Scientist: The target is a GreA/GreB family elongation factor from Bradyrhizobium: MLPLPAVVLTASDYSRLEKLARVAARQGSIDAMFLLMEIDRATIVPDDTPGIESVAMVGSWVTCSANWSVPRKTVELAWPEDGTSDLDRISVLSRLGAALIGLRAGDQMPYFAAGYMNVVRIESVNRSEPKWPAVALRRR

The starting nanobody, numbered sequentially like the target, is: QLQLVESGGGLVQAGGSMRLSCAASRNSDIPLYGWHRQAPGKQRELVAKIFETSPNYADSVKGRFTISRDNTKNTVYLQMNSLKVEDTAVYYCAANEWRRPKDYWGQGTQVTVSS

Modelled complex:
Amino acid sequence: MLPLPAVVLTASDYSRLEKLARVAARQGSIDAMFLLMEIDRATIVPDDTPGIESVAMVGSWVTCSANWSVPRKTVELAWPEDGTSDLDRISVLSRLGAALIGLRAGDQMPYFAAGYMNVVRIESVNRSEPKWPAVALRRR
Amino acid sequence: QLQLVESGGGLVQAGGSMRLSCAASRNSDIPLYGWHRQAPGKQRELVAKIFETSPNYADSVKGRFTISRDNTKNTVYLQMNSLKVEDTAVYYCAANEWRRPKDYWGQGTQVTVSS
Repeated sequence: MLPLPAVVLTASDYSRLEKLARVAARQGSIDAMFLLMEIDRATIVPDDTPGIESVAMVGSWVTCSANWSVPRKTVELAWPEDGTSDLDRISVLSRLGAALIGLRAGDQMPYFAAGYMNVVRIESVNRSEPKWPAVALRRR
Repeated sequence: QLQLVESGGGLVQAGGSMRLSCAASRNSDIPLYGWHRQAPGKQRELVAKIFETSPNYADSVKGRFTISRDNTKNTVYLQMNSLKVEDTAVYYCAANEWRRPKDYWGQGTQVTVSS
């Protein structure tokens, strides 16, 4: 099996993710079960750990590519209750959202979605929306 | 420096079959191979991919094309059956190398389907 990238979570994010995922998993969510598997392998760090902003969390904007896609896409990770009607905002309970949590630029992660295995590669993680909208990386 | 070399393209009559091959230049841990195609004036599109042993296909080729791999030969194949004129394109092999996370592309091989 492929060596998976390390997952890093703050103590507070782990606690909130674990509660959310267990409730959804009891209700039959397969994606929540996947999220539980990912956070169970996490290294838990204090909330004030230096450099934690480079790790994908709820509120992060993650620029990534899946399966050789061009152009790359940028998504914002969100809690399910915060709404996900925007094409660029994805729930942490979605398969892609769960696959990105706790990872950083340079990581690759396999995930099962739409009936197939996919590989996502993370290009960047930012805690604010990218401010260079004129570049060809506009959301497609 | 993983290199991908496609072969097997050429001219074929509609309704015919053709098999493409893509050889990787080294024995590497490559979990994902894909075949893309680009017809004149069109954007490149993913046709088939295989993650380890699990294939996936574009709707336009389901039931007609089969992707497979032989890890002993570091080769991925695309078997194309029931070919149509609209399958005419340059076909490209792609790979994702796990230990060196980078996307690799072959040079392409022309497939021409005549009526």

All structures here are computed, so every effect on binding is a prediction rather than a measurement.

What does p.Asn56Pro + p.Ala94Leu do to the binder?

Colleague: Asn56 in CDR2 rests against target Tyr116, and Ala94 in CDR3 against target Trp68. The pair ranks far worse than the start, with no reliable placement on the target. Leucine may crowd Trp68, or proline may distort CDR2, but this step cannot separate the two.

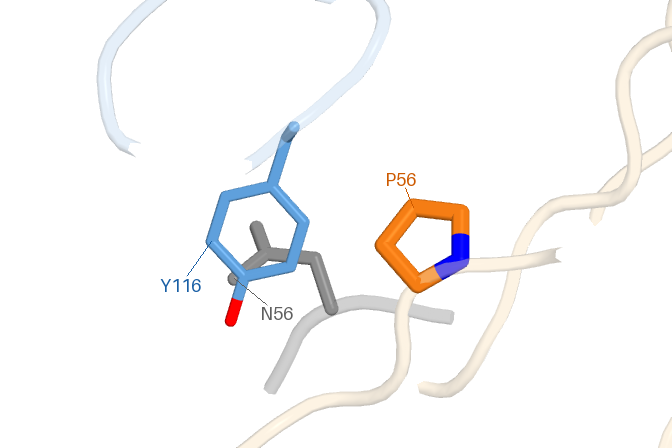
Binder p.Asn56Pro beside target Tyr116, with the old side chain gray, the new one orange and target residues blue. Throughout, dashed lines are the polar contacts of just the one model drawn; only those that persist from model to model count as bonds in the text.

Scientist: What if the proline comes with a CDR1 replacement, as p.Leu32Arg + p.Asn56Pro?

Colleague: Leu32 lies against target Trp68 and Val119, while Asn56 meets target Tyr116. This variant is predicted to bind far more weakly, and its position is uncertain. A charged arginine probably suits that hydrophobic patch poorly, although the proline shared with the previous step could also be responsible.

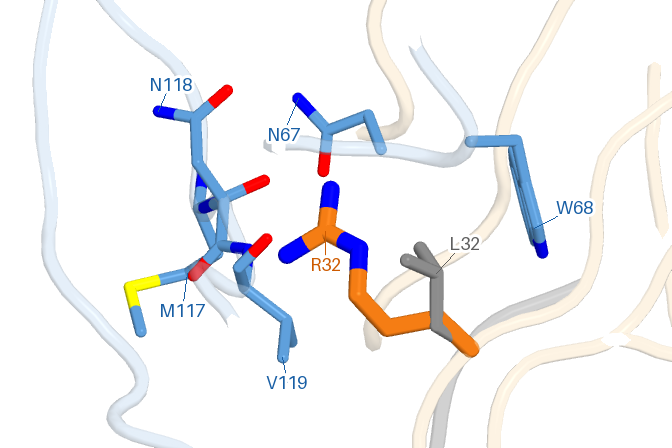
Binder p.Leu32Arg, overlaid on the earlier pose, near target Asn67, Trp68 and Val119.

Scientist: How about p.Ala94Trp + p.Asp103Leu, both in CDR3?

Colleague: Both original residues contact target Trp68, and Asp103 also forms a salt bridge with target Arg121. The combination is predicted to be strongly deleterious. No dependable complex emerges, but leucine cannot keep the charge pairing, and tryptophan may be too large for the space alanine occupies.

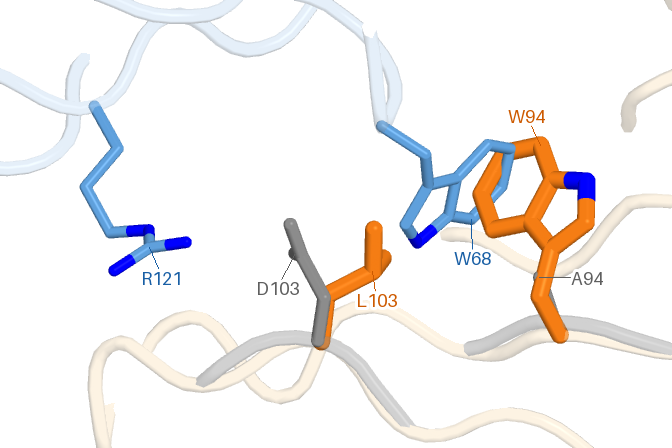
Binder p.Ala94Trp + p.Asp103Leu, overlaid on the earlier pose, with target Trp68 and Arg121.

Scientist: And p.Trp98Ser + p.Pro101Asn, in the same loop?

Colleague: Trp98 spreads across target Leu2, Pro3, Gln108, Met109 and Pro110. It hydrogen-bonds to the Pro3 backbone and, through its own backbone, to Gln108, which binder Pro101 also touches. The variant ranks far worse and has no trustworthy pose. Losing the broad aromatic surface is a plausible cause, though the change at 101 may contribute.

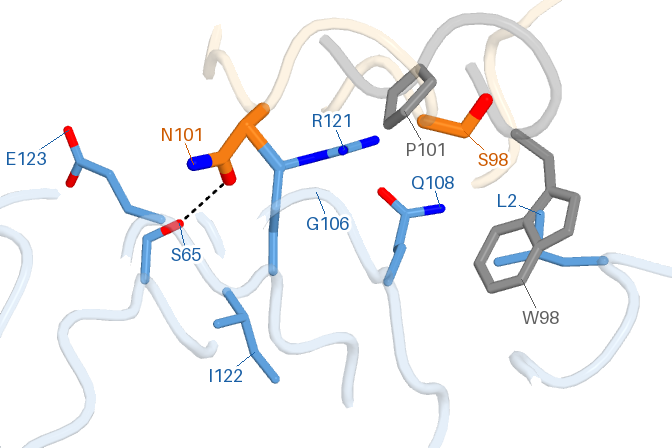
Binder p.Trp98Ser + p.Pro101Asn, with target residues including Leu2, Gln108 and Arg121.

Scientist: What happens with p.Glu97Asp alone?

Colleague: Glu97 in CDR3 only grazes target Gln108. The replacement ranks worse, and the binder's placement becomes uncertain. Aspartate keeps the charge on a side chain one carbon shorter, and such a marginal contact does not explain the loss.

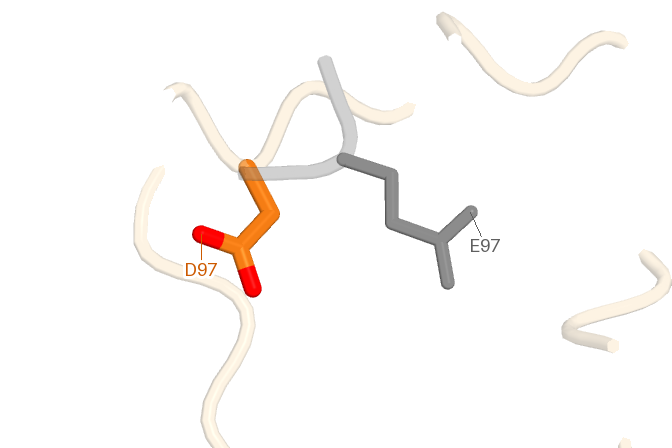
Binder p.Glu97Asp, with no target residue near enough to be drawn.

Scientist: How does p.Pro31Leu + p.Asp103Trp fare?

Colleague: Pro31 in CDR1 leans on target Leu2, while Asp103 touches target Trp68 and pairs with target Arg121. Binding is predicted to be weaker, without a clear bound arrangement. The missing negative charge may matter again, as may giving up proline's restraint on the CDR1 backbone.

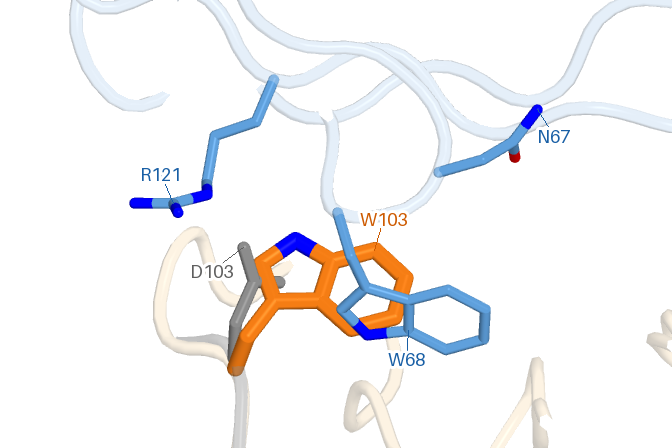
Binder p.Asp103Trp, overlaid on the earlier pose, near target Asn67, Trp68 and Arg121.

Scientist: What about p.Lys49Gln + p.Trp98Asn?

Colleague: Lys49 in CDR2 lies along target Tyr116 and hydrogen-bonds to target Asn118 and the Met117 backbone. Trp98 covers the target's N-terminal loop and the strand around Gln108. Together the replacements are predicted to be neutral, so the start remains the incumbent.

The pose shifts. Gln49 keeps the Tyr116 and Met117 contacts, but Asn98 hardly reaches the target. Binder Leu32 trades target Val119 for Asn67, binder Leu46 trades target Trp68 for Tyr116, and binder Glu52 meets target Met1. These new contacts may offset the losses, which include the bond from the binder's Ala95 backbone to Trp68.

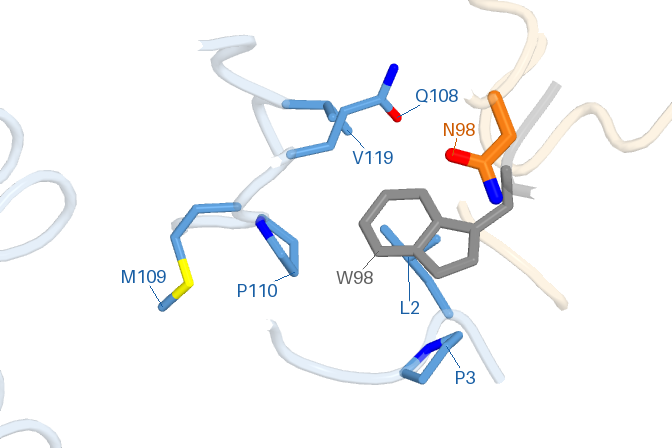
Binder p.Trp98Asn among target Leu2, Pro3, Gln108, Met109, Pro110 and Val119.

Scientist: And p.Pro101Ala by itself?

Colleague: Pro101 sits against target Gln108. This step ranks better and becomes the incumbent. Ala101 only brushes target Gln108 and Arg121, but elsewhere binder Trp98 reaches target Val119 and binder Asp103 hydrogen-bonds to target Trp68. Binder Lys49 gains target Asn67 while losing its bond to Asn118, and binder Ala95 loses its bond to Trp68. The benefit may come from CDR3 settling differently.

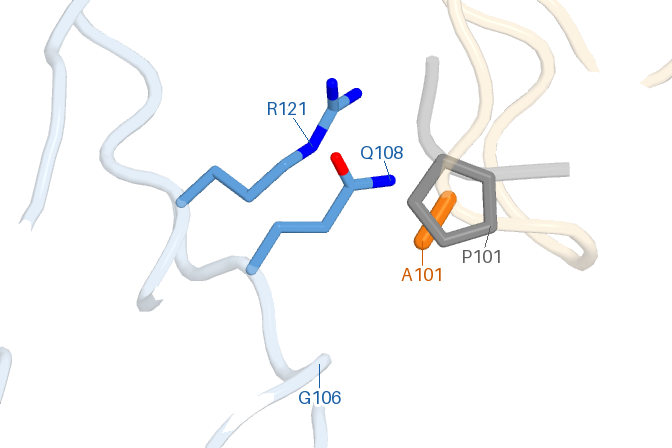
Binder p.Pro101Ala near target Gly106, Gln108 and Arg121.

Scientist: On that background, what does p.Ser28Val + p.Asn96Ile do?

Colleague: Ser28 in CDR1 has no lasting contact with the target, and Asn96 in CDR3 hydrogen-bonds to target Gln108. The variant is predicted to bind more tightly, and both replacements are carried forward.

Val28 stays off the interface, whereas Ile96 nestles against target Trp68 and Val119. The hydrogen bonds from binder Lys49 and Ala95 return, the one from Asp103 goes, and binder Leu32 takes over from Lys49 at target Asn67. Better coverage of the hydrophobic patch is the likely gain, although neither replacement is tested alone.

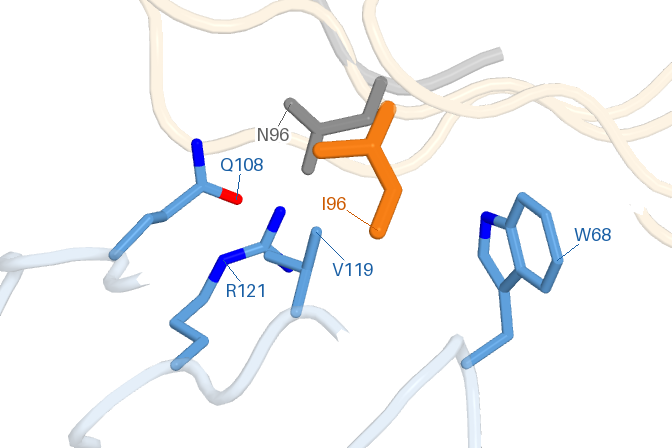
Binder p.Asn96Ile with target Trp68, Gln108, Val119 and Arg121.

Scientist: What is the effect of p.Gly34His?

Colleague: Gly34 in CDR1 makes only glancing contact with target Trp68. Histidine ranks far worse than the incumbent and leaves the binder without a reliable pose. Glycine's lack of a side chain probably leaves room for the target's indole ring, which histidine would obstruct.

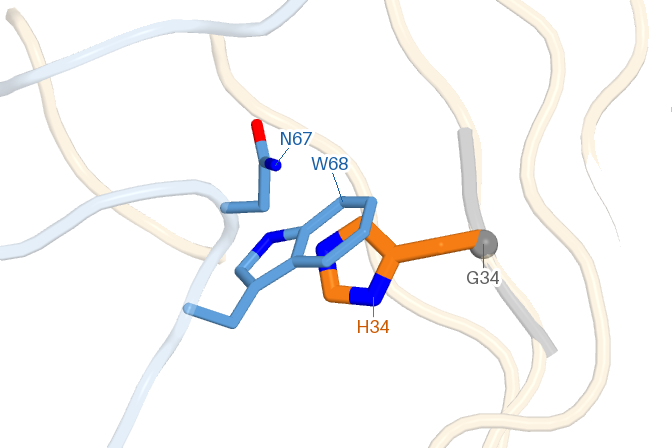
Binder p.Gly34His, overlaid on the earlier pose, beside target Asn67 and Trp68.

Scientist: And of p.Ile96Asp?

Colleague: Ile96 presses against target Trp68 and Val119. The replacement is predicted to be strongly deleterious, and no convincing complex forms in the model. Burying a carboxylate against nonpolar side chains is costly because it must shed water, so this single change supports a hydrophobic role for position 96.

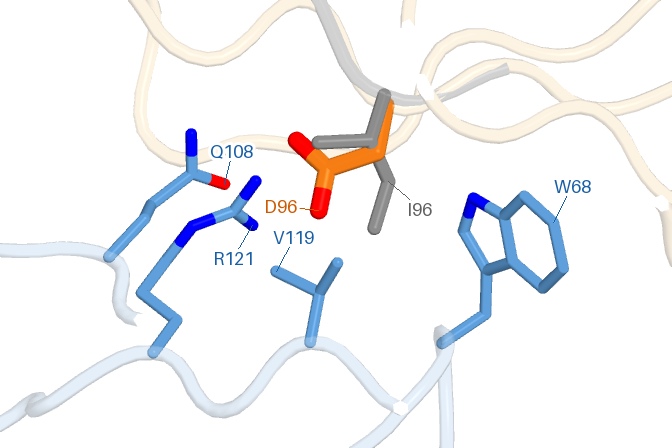
Binder p.Ile96Asp, overlaid on the earlier pose, with target Trp68, Gln108, Val119 and Arg121.

Scientist: What about p.Asp29Thr + p.Ala101Pro, which puts the proline back?

Colleague: Asp29 in CDR1 makes no consistent target contact. In the incumbent, Ala101 touches target Gln108, and its backbone hydrogen-bonds to target Arg121. The pair is predicted to be beneficial and becomes the new incumbent.

Thr29 skims target Leu2, and Pro101 keeps the bond to Arg121. Binder Arg99 now meets target Pro3, and the backbones of binder Arg99 and Arg100 bond to Gln108. Binder Trp98 gives up its own bond to Gln108 and its contact with target Val119. Since removing this proline helped earlier, its effect may depend on neighbors such as Ile96, or Thr29 may supply the gain.

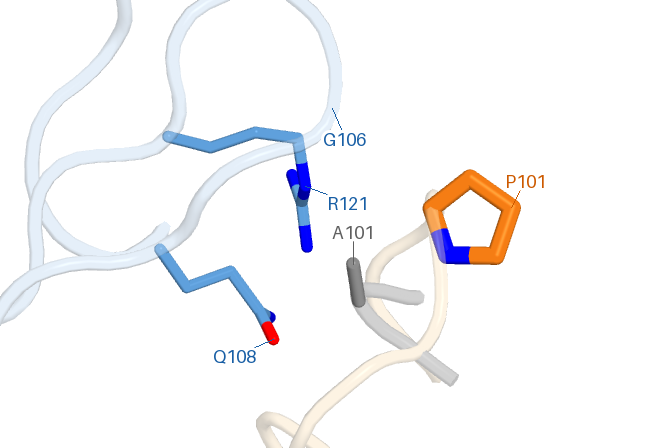
Binder p.Ala101Pro near target Gly106, Gln108 and Arg121.

Scientist: How does p.Leu32Val compare?

Colleague: Leu32 now contacts target Asn67, Trp68 and Val119. With valine, predicted binding is far weaker. Val32 still touches Trp68 and Val119 but misses Asn67, and binder Lys49 comes away from target Tyr116. Hydrophobicity alone seems insufficient here, as the shorter, beta-branched side chain probably fills the site less well.

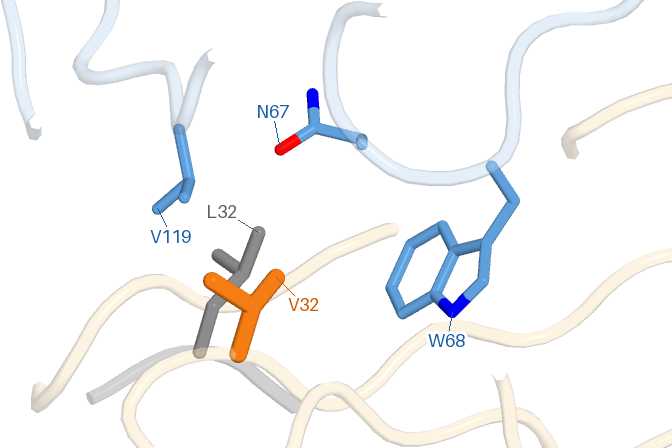
Binder p.Leu32Val beside target Asn67, Trp68 and Val119.

Scientist: What comes of p.Tyr33Met + p.Ile96Asp?

Colleague: Tyr33 in CDR1 scarcely meets target Trp68, while Ile96 lies against target Asn67, Trp68 and Val119. This step ranks far worse. Met33 remains peripheral. Asp96 keeps Trp68, hydrogen-bonds to target Gln108 and forms a salt bridge with target Arg121. Binder Ala95 loses its bond to Trp68, and the backbone of binder Arg100 switches from Gln108 to Arg121. The new polar contacts apparently cannot make up for isoleucine's packing, consistent with the result for aspartate alone.

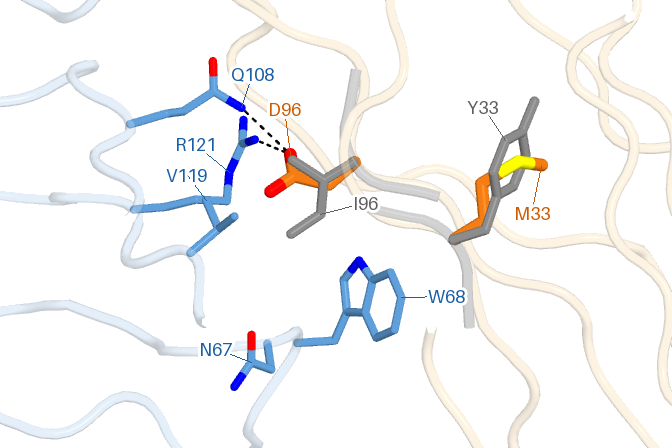
Binder p.Tyr33Met + p.Ile96Asp with target Asn67, Trp68, Gln108, Val119 and Arg121.

Scientist: And p.Gly34Ile + p.Lys49Ser?

Colleague: Gly34 sits just within reach of target Trp68, and Lys49 engages target Tyr116, Met117 and Asn118. The prediction is strongly deleterious, with the pose unresolved. Isoleucine may intrude on Trp68, as suggested for histidine, while serine is probably too short to make lysine's hydrogen bonds.

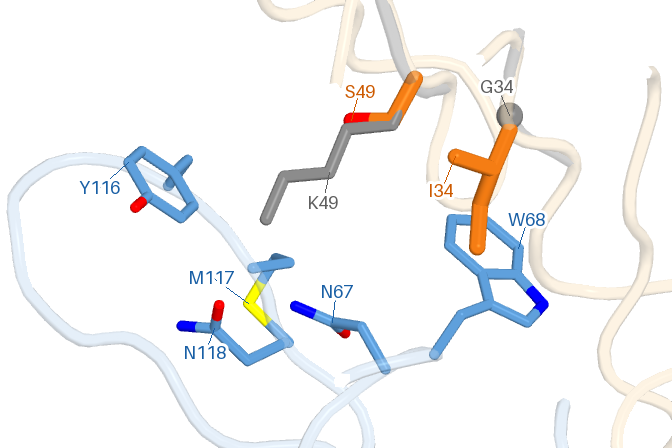
Binder p.Gly34Ile + p.Lys49Ser, overlaid on the earlier pose, near target Trp68, Tyr116, Met117 and Asn118.

Scientist: What does p.Lys49Gln + p.Phe51Lys do in CDR2?

Colleague: Lys49 holds that same target strand, and Phe51 rests on target Pro110, Met117 and Val119. The variant ranks far worse and cannot be placed with confidence. Gln49 appeared in a neutral pair earlier, so suspicion falls on putting a charge where phenylalanine covers nonpolar surface, though the background differs.

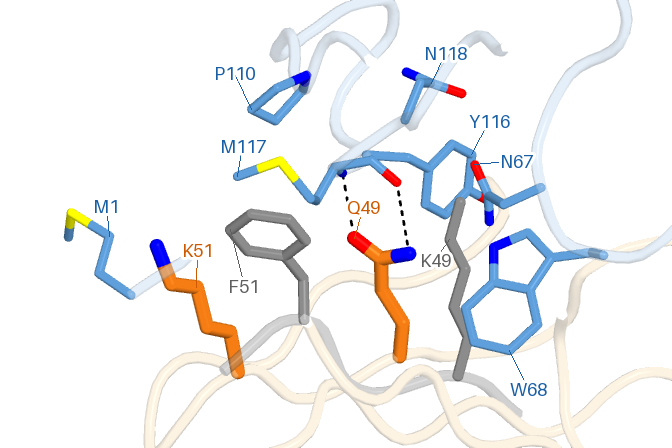
Binder p.Lys49Gln + p.Phe51Lys with target residues including Pro110, Tyr116, Met117 and Asn118.

Scientist: How about p.Leu32Asp + p.Lys102Gly?

Colleague: Leu32 fits against target Asn67, Trp68 and Val119, whereas Lys102 in CDR3 has only faint contact with target Arg121. This pair is predicted to bind far more weakly, with no settled pose. Every variant replacing Leu32 loses ground, which points to the aspartate, though glycine could also loosen CDR3.

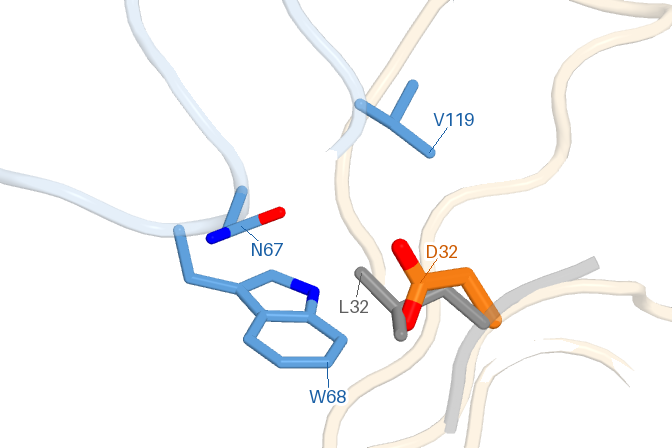
Binder p.Leu32Asp, overlaid on the earlier pose, beside target Asn67, Trp68 and Val119.

Scientist: Which design ranks best overall?

Colleague: The one carrying p.Ser28Val + p.Asp29Thr + p.Asn96Ile, with position 101 back at proline. It ranks far better than the start, and its interface is predicted with confidence: QLQLVESGGGLVQAGGSMRLSCAASRNVTIPLYGWHRQAPGKQRELVAKIFETSPNYADSVKGRFTISRDNTKNTVYLQMNSLKVEDTAVYYCAAIEWRRPKDYWGQGTQVTVSS

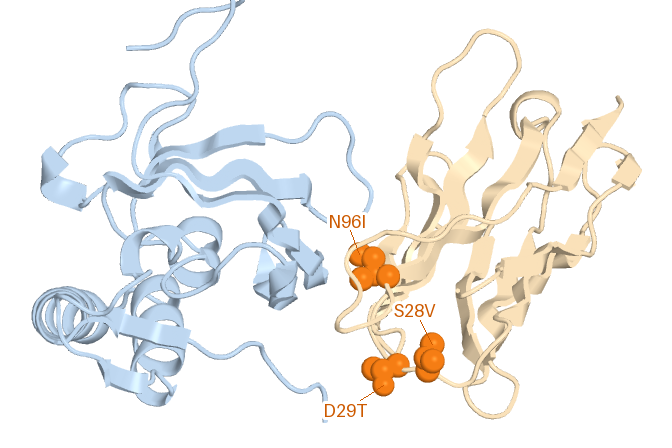
The whole final complex, with the target pale blue, the binder pale orange and side chains that differ from the start as orange spheres.

Scientist: So what does this target want from a binder?

Colleague: The predictions favor a snug, largely nonpolar seat for target Trp68 and Val119. On the binder, that means leucine at 32, a hydrophobic residue such as isoleucine at 96, glycine at 34 and probably a small residue at 94. Framework residues His36, Leu46 and Trp105 also surround the target's tryptophan.

Around that core, the favored design has binder Phe51 on the nonpolar strand surface, Lys49 hydrogen-bonding to target Met117 and Asn118, and binder Asp103 pairing with target Arg121. Binder Trp98 covers the patch around target Pro3 and Pro110, although one shifted pose manages without it, and the CDR3 backbone bonds to target Gln108 and Arg121. The evidence for these outer side chains is less direct because they change only in pairs.

The predictions argue against charge at binder positions 32, 51 and 96, bulk at 34 and 94, removing the acid at 103, and shortening Leu32 or Glu97.